# Nanobody variants against a Romboutsia helix-turn-helix protein

The target is a helix-turn-helix protein from Romboutsia.

Target sequence: MGLRILKSKRALFGLTQVKVANMMGMNTKTYNLKENGRVDFSLEEVVKISKVLNLNIKEVNEIFLNLDIEN

Starting nanobody, numbered sequentially along the chain: EVQLVESGGGLVQAGDSLRLSCTASGRTSDIVSTAWFRQAPGKEREFVSVINFQERYIDYADSVRGRFSISADSAKNTVYLQMNSLKPEDTAVYYCAVPLRDVEYVPGDLEGNLHWGQGTQVTVSS

Co-folded model of the target and the binder:
Amino acid sequence: MGLRILKSKRALFGLTQVKVANMMGMNTKTYNLKENGRVDFSLEEVVKISKVLNLNIKEVNEIFLNLDIEN
Amino acid sequence: EVQLVESGGGLVQAGDSLRLSCTASGRTSDIVSTAWFRQAPGKEREFVSVINFQERYIDYADSVRGRFSISADSAKNTVYLQMNSLKPEDTAVYYCAVPLRDVEYVPGDLEGNLHWGQGTQVTVSS
């Protein structure tokens, strides 16, 4: 699913899950579960992680929404 | 400081293969990941592939998955991008990039959080 793309973005910046969780204001275990798809991101969290990891709208769609958009 | 030099680009025909190299020098001990990006004329720079050494993680953009593979030779401080079954739409300047380790990560700043190489041109004719 699109969460692979999220992990790749974190990995390319060399960020640990601990660091990203801290920037998200959540504990590391919760972040781990969300990144692995065991717990959903809330809409507010989607907005926040998009700012943290510099996700554009196309990436947000591919990771979280999977909307059929004309491209 | 770290310096990245890409090489291996060139002009090839559709269906050909090329191998790009990204050789790091200077302060290379802190490199935890290396990524490839590419930029076609008039388009934004796009992600191609990543290798993260600490997590032993490799990924590819969907447009290149199955055709490109990323690998590393730590003895040579070099990361490779093997590009098979090249298509005209793969034409671009290819850049390697590594995260800056001595600068705090700045959310939302793609270019400012990475150290970039100079790029190597890949041109695929039909």
């Amino acid at each position: 699913m699109g969460l692979r793309i999220l992990k790749s973005k974190r990995a390319l910046f060399g960020l640990t899950q601990v660091k990203v969780a801290n920037m998200m204001g959540m504990n590391t275990k919760t972040y781990n579960l969300k990144e692995n798809g065991r717990v959903d991101f809330s809409l507010e969290e989607v907005v926040k992680i998009s700012k943290v990891l510099n996700l554009n709208i196309k990436e947000v769609n591919e990771i979280f929404l999977n909307l059929d958009i004309e491209n | 400081e770290v310096q990245l030099v890409e090489s291996g680009g060139g002009l090839v025909q559709a269906g050909d293969s090329l191998r790009l190299s990204c050789t790091a020098s200077g302060r290379t001990s802190d490199i935890v990941s290396t990524a490839w990006f590419r930029q076609a004329p008039g388009k934004e720079r796009e992600f191609v592939s990543v290798i993260n050494f600490q997590e032993r993680y490799i990924d590819y953009a969907d447009s290149v998955r199955g055709r490109f593979s990323i690998s590393a030779d730590s003895a040579k401080n070099t990361v490779y991008l093997q590009m098979n079954s090249l298509k005209p739409e793969d034409t671009a300047v290819y850049y390697c990039a590594v995260p800056l380790r001595d600068v705090e990560y700045v959310p939302g700043d793609l270019e400012g959080n990475l150290h970039w190489g100079q790029g190597t041109q890949v041109t695929v004719s039909s």

All structures and outcomes here are computed predictions, and none has been tested experimentally.

## p.Pro99Met

Pro99, in the nanobody's CDR3, rests against target Phe13 and Gly14. With methionine there, predicted affinity is essentially unchanged, and the starting sequence remains the working design. Met99 touches only Phe13, so its extra length appears to add nothing useful.

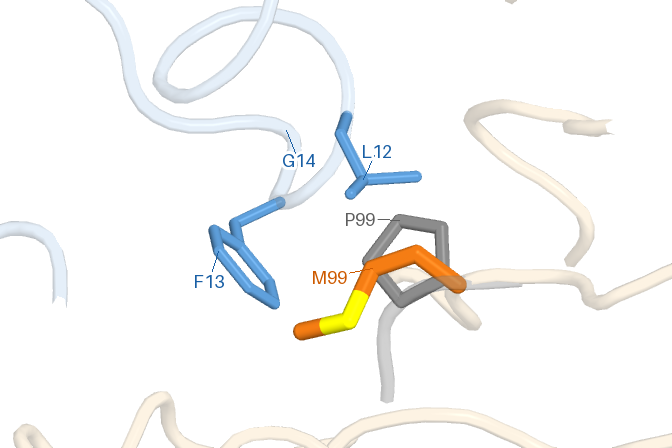
p.Pro99Met beside target Leu12, Phe13 and Gly14, with the old side chain gray, the new one orange and target residues blue. Only one of the repeated predictions is pictured each time, with dashes for its possible hydrogen bonds; only those that persist from model to model count as bonds in the text.

## p.Pro107Leu and p.Asn113Leu

In CDR3, Pro107 contacts target Val52 and Asn113 contacts target Phe13. The modelled interaction gets stronger, and this variant becomes the working design.

Both leucines keep those partners, and Leu113 also reaches target Leu15. Nanobody Leu110 gains target Leu53 and Asn54, while nanobody Tyr105 loses Phe13. Leucine probably suits this largely nonpolar patch, though the share of each edit is unknown.

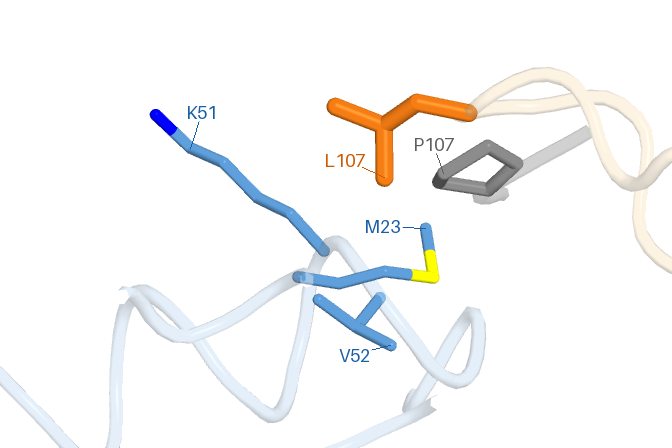
p.Pro107Leu with target Met23, Lys51 and Val52.

## p.Thr34Ala

Thr34, in CDR1, has no steady contact with the target. Computed binding goes down with alanine, so the edit is dropped. Ala34 makes no steady contact either, and framework Phe47 loses target Leu12. The contacts do not really explain the result; threonine may help support the loop.

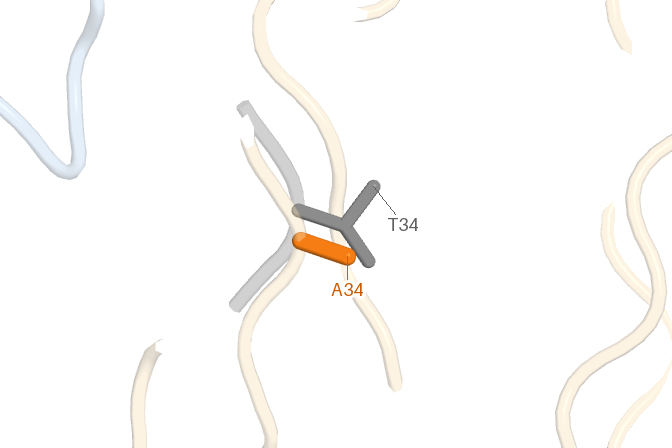
p.Thr34Ala, with no target residue near enough to draw.

## p.Asp59Lys and p.Tyr105Asn

Asp59 in CDR2 lies against target Arg4 and Ser8, forming a salt bridge with the first and a hydrogen bond with the second. Tyr105 in CDR3 covers target Leu15, Met23 and Val52 and hydrogen-bonds to the Val52 backbone.

Predicted affinity decreases sharply, and neither edit is kept. The variant has no reliable placement on the target. Lysine would put a positive charge beside Arg4, and asparagine would remove a broad ring from a hydrophobic surface; either could be responsible.

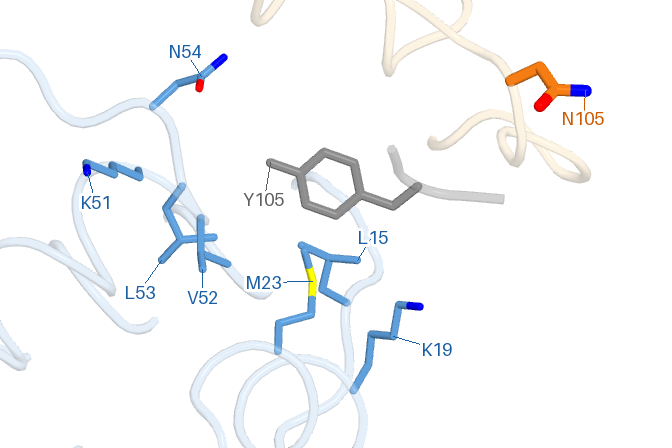
p.Tyr105Asn, overlaid on the earlier design's pose, with target Leu15, Met23, Val52 and their neighbors.

## p.Pro99Ala

Pro99 of CDR3 still contacts target Phe13 and Gly14. Alanine is predicted to stabilize the complex and joins the two leucines in the working design.

Ala99 touches only Phe13. Nanobody Ser33 and Leu114 gain packing against target Leu12, although Ser33 gives up its hydrogen bond to the target Ala11 backbone. Since methionine brings no gain here, small size may be what helps, letting neighboring residues settle around Leu12.

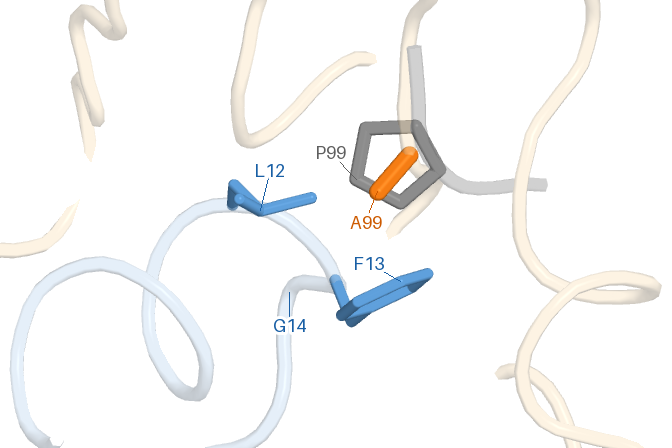
p.Pro99Ala with target Leu12, Phe13 and Gly14.

## p.Leu114Phe

Leu114, in CDR3, lies against target Leu12 and Phe13. The variant is predicted to bind much more weakly and is set aside.

Phe114 keeps both partners, and nanobody Val32 gains target Gly14. However, three nanobody residues give something up: Ser33 its packing on target Leu12, Tyr57 its hydrogen bond to target Ser8, and Leu113 its contact with Phe13. The larger ring probably disturbs a snug fit.

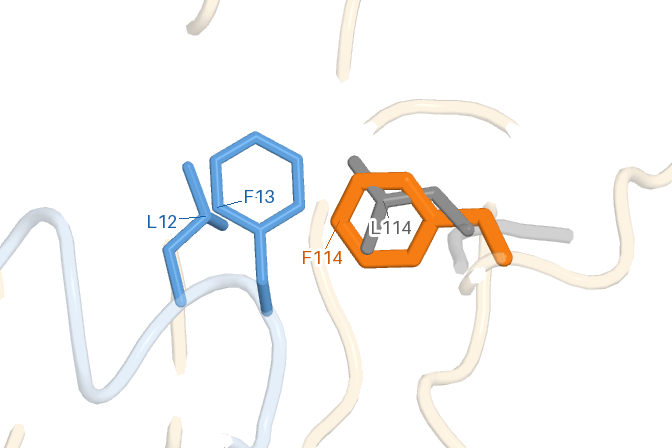
p.Leu114Phe with target Leu12 and Phe13.

## p.Tyr57Asn

Tyr57 in CDR2 lies along target Lys7, Ser8 and Ala11 and hydrogen-bonds to Ser8. The modelled interaction gets weaker, so tyrosine stays.

Asn57 only grazes Ser8 and Ala11, and nanobody Phe47 and Leu114 lose target Leu12. Asparagine can form hydrogen bonds, but it seems too short to replace a ring lying along this helix.

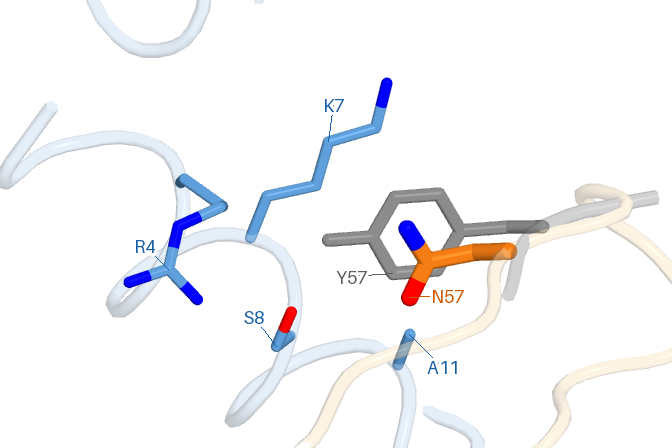
p.Tyr57Asn with target Arg4, Lys7, Ser8 and Ala11.

## p.Ala99Met and p.Leu113Ser

In CDR3, Ala99 touches target Phe13, while Leu113 touches both Phe13 and Leu15. Computed binding goes down steeply, and the working design is unchanged.

Met99 still meets Phe13, but Ser113 has no lasting contact. Nanobody Tyr105 and Leu107 lose target Val52, and Phe47 loses target Leu12. Removing the leucine plausibly loosens CDR3, but the variant also gives up the favorable Ala99, so both edits may contribute.

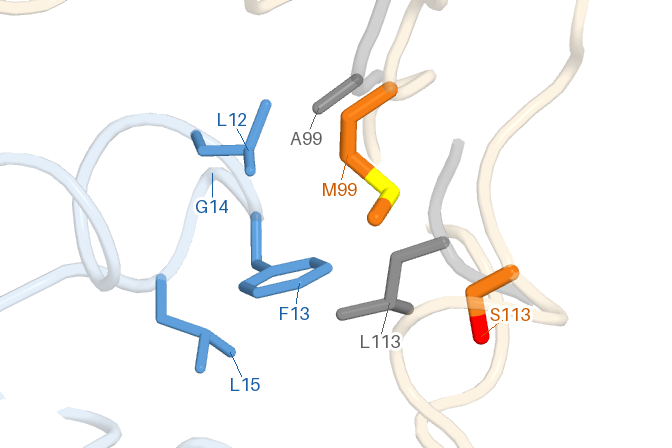
p.Ala99Met and p.Leu113Ser with target Leu12, Phe13, Gly14 and Leu15.

## p.Tyr57Met and p.Leu110Ser

Tyr57 of CDR2 spans target Lys7, Ser8 and Ala11, with a hydrogen bond to Ser8; Leu110 of CDR3 contacts target Phe13 and Leu53. Together the edits are predicted to destabilize the complex, and both are dropped.

Met57 just brushes Ser8 and Ala11. Ser110 keeps Phe13 and trades packing on Leu53 for a hydrogen bond to its backbone. Nanobody Ser33 and Phe47 lose packing on target Leu12. The new bond apparently cannot offset the reduced nonpolar contact.

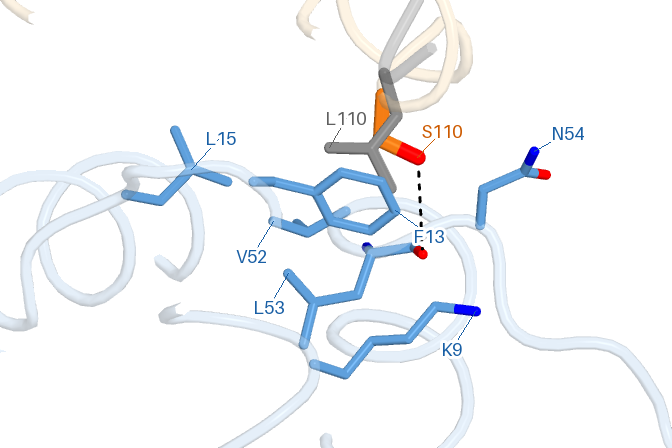
p.Leu110Ser with target Phe13, Leu53 and nearby residues.

## p.Glu55Asp and p.Tyr57Asp

In CDR2, Glu55 forms a salt bridge with target Arg10, and Tyr57 covers target Lys7, Ser8 and Ala11. A large decrease in predicted affinity follows, and the variant is discarded.

No dependable binding pose emerges. Asp55 keeps the charge but may fall short of Arg10, while Asp57 lacks the ring. Adding negative charge near this basic helix does not appear sufficient.

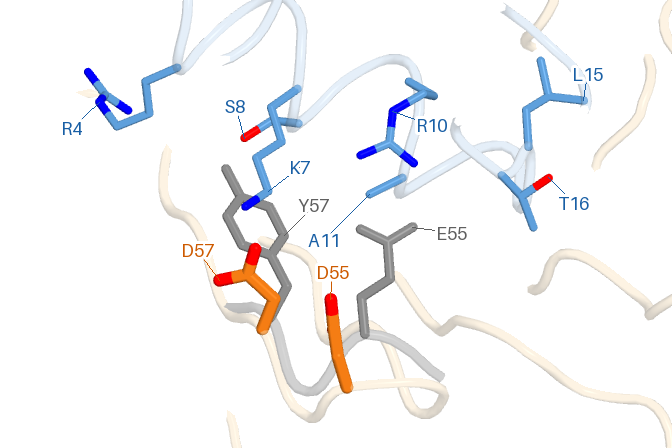
p.Glu55Asp and p.Tyr57Asp, overlaid on the earlier design's pose, near target Lys7, Ser8, Arg10 and Ala11.

## p.Ala99Val and p.Leu107Pro

Ala99 contacts target Phe13, and Leu107, also in CDR3, contacts target Val52. The modelled interaction gets far weaker, so neither edit is carried forward.

Val99 retains Phe13, but Pro107 has no steady partner. Nanobody Tyr105 loses Val52, Leu113 loses target Leu15 and Phe47 loses target Leu12. Proline does reach Val52 in the starting design, so its effect may depend on its surroundings, including the branched valine.

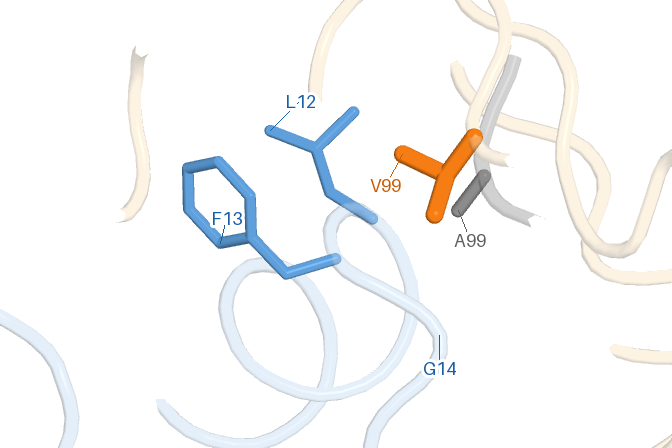
p.Ala99Val with target Leu12, Phe13 and Gly14.

## p.Val32Ser and p.Tyr105Met

Val32 in CDR1 makes only glancing contact with target Gly14. Tyr105 in CDR3 sits on target Leu15, Met23 and Val52 and hydrogen-bonds to the Val52 backbone. This variant is predicted to bind far more weakly and is not kept.

Ser32 stays at the margin. Met105 preserves the nonpolar partners but not the hydrogen bond, and nanobody Leu113 loses Leu15. Tyrosine's hydroxyl and rigid ring may anchor the loop, although an effect of Ser32 cannot be excluded.

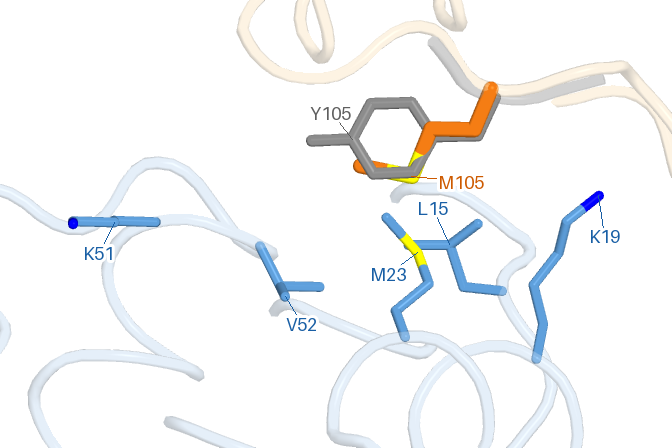
p.Tyr105Met with target Leu15, Lys19, Met23, Lys51 and Val52.

## p.Asn52Ser and p.Leu113Pro

Asn52 in CDR2 touches target Ala11 and hydrogen-bonds to its backbone; Leu113 in CDR3 rests on target Phe13 and Leu15. Computed binding drops a long way, leaving the working design as it is.

The position of the bound nanobody becomes uncertain. Serine may be too short to reach Ala11, and proline could both distort CDR3 and reduce its hydrophobic contact.

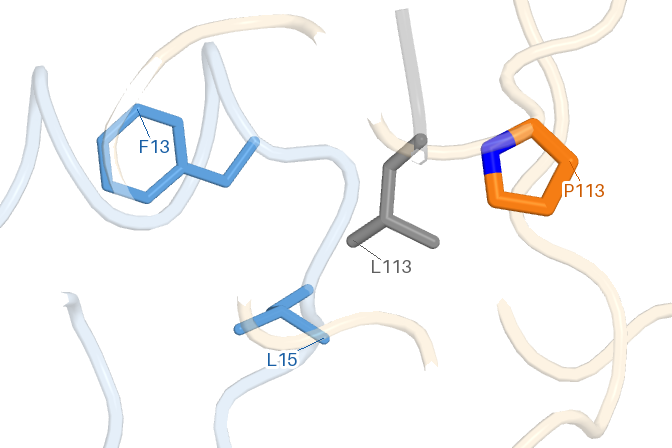
p.Leu113Pro with target Phe13 and Leu15.

## p.Ser33Asn and p.Asp59Gly

Ser33 in CDR1 touches target Leu12 and hydrogen-bonds to its backbone. Asp59 in CDR2 holds the salt bridge to target Arg4 and a hydrogen bond to target Ser8. The pair is predicted to destabilize the complex markedly and is dropped.

Asn33 hydrogen-bonds to the backbone of target Ala11 and Leu12, but neither it nor nanobody Val50 packs against Leu12 now. Gly59 makes no steady contact. Losing the aspartate is a plausible cause, though the poorer packing could matter too.

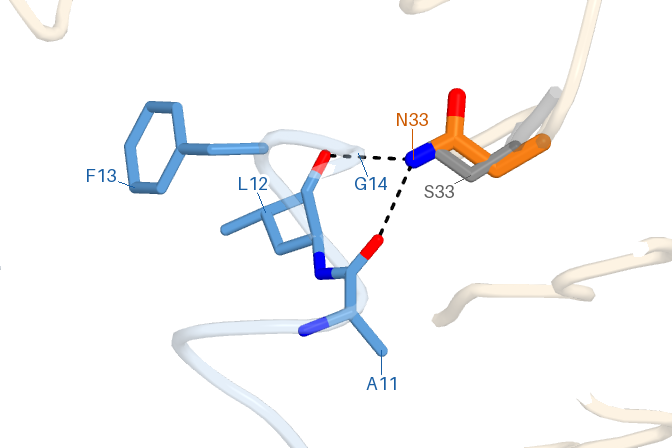
p.Ser33Asn with target Ala11, Leu12, Phe13 and Gly14.

## p.Glu111Tyr and p.Leu114Ile

In CDR3, Glu111 touches target Phe13, and Leu114 touches both Leu12 and Phe13. Predicted affinity decreases greatly, and both original residues stay.

The variant finds no convincing pose, so contacts cannot explain the loss. Tyrosine's bulk or isoleucine's branch near the backbone might disrupt the fit around Phe13.

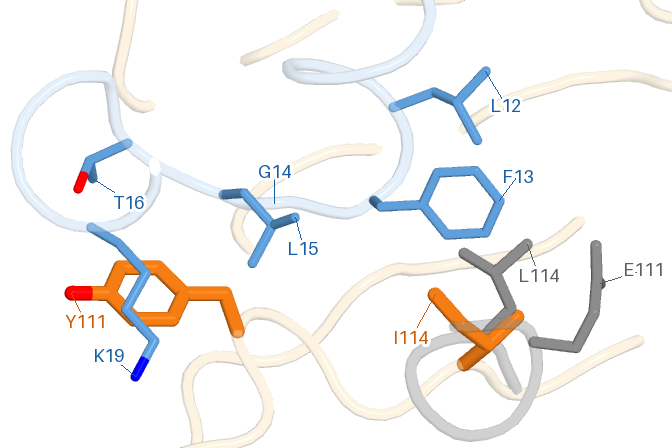
p.Glu111Tyr and p.Leu114Ile, overlaid on the earlier design's pose, with target Leu12, Phe13 and nearby residues.

## p.Leu113Phe

Leu113 in CDR3 contacts target Phe13 and Leu15. With phenylalanine, the modelled interaction is much weaker, and leucine is retained.

The complex no longer has a well-defined pose. Because this edit stands alone and keeps the side chain nonpolar, size or shape is the likely problem.

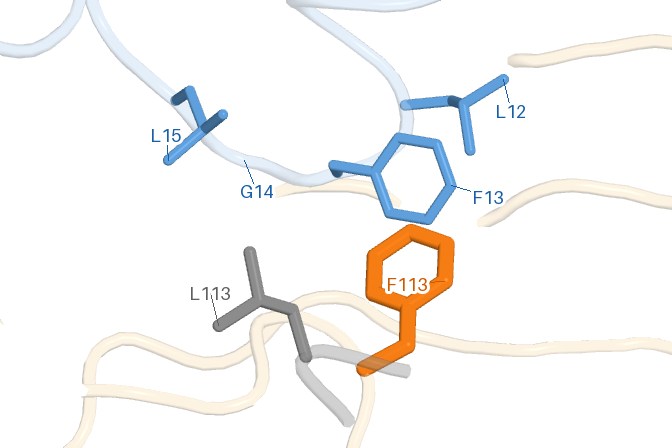
p.Leu113Phe, overlaid on the earlier design's pose, with target Leu12, Phe13, Gly14 and Leu15.

## The final design

The best design carries p.Pro99Ala, p.Pro107Leu and p.Asn113Leu. It is predicted to bind much more tightly than the starting nanobody, with moderate confidence in the modelled interface.

Final sequence: EVQLVESGGGLVQAGDSLRLSCTASGRTSDIVSTAWFRQAPGKEREFVSVINFQERYIDYADSVRGRFSISADSAKNTVYLQMNSLKPEDTAVYYCAVALRDVEYVLGDLEGLLHWGQGTQVTVSS

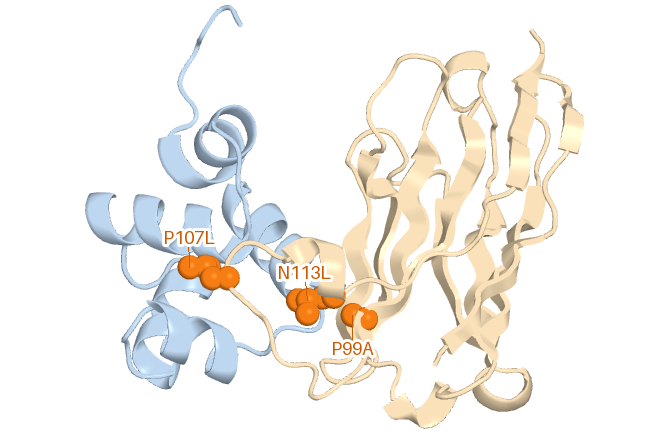
The whole final complex, with the target pale blue, the nanobody pale orange and side chains that differ from the start as orange spheres.

## What the predictions favor

The predictions favor close nonpolar packing around target Leu12 and Phe13, extending to Leu15, Met23, Val52 and Leu53. Nanobody Ser33, Phe37, Phe47, Val50 and Leu114 surround Leu12. In CDR3, the preferred combination is a small alanine at 99, leucines at 107, 110, 113 and 114, and a tyrosine at 105 that both packs and hydrogen-bonds.

Along the target's basic helix, they favor keeping the nanobody's Tyr57 ring, the Asn52 hydrogen bond to target Ala11, and acidic side chains facing the arginines: Glu55 for target Arg10, and Asp59 and Asp62 for target Arg4. The evidence for Asn52, Glu55, Asp59, Tyr105, Leu107 and Leu110 comes from paired edits, and the framework contacts are untested.

The clearest edits to avoid in the nanobody are phenylalanine at 113 or 114, asparagine at 57, and alanine at 34, even though that position makes no steady contact with the target.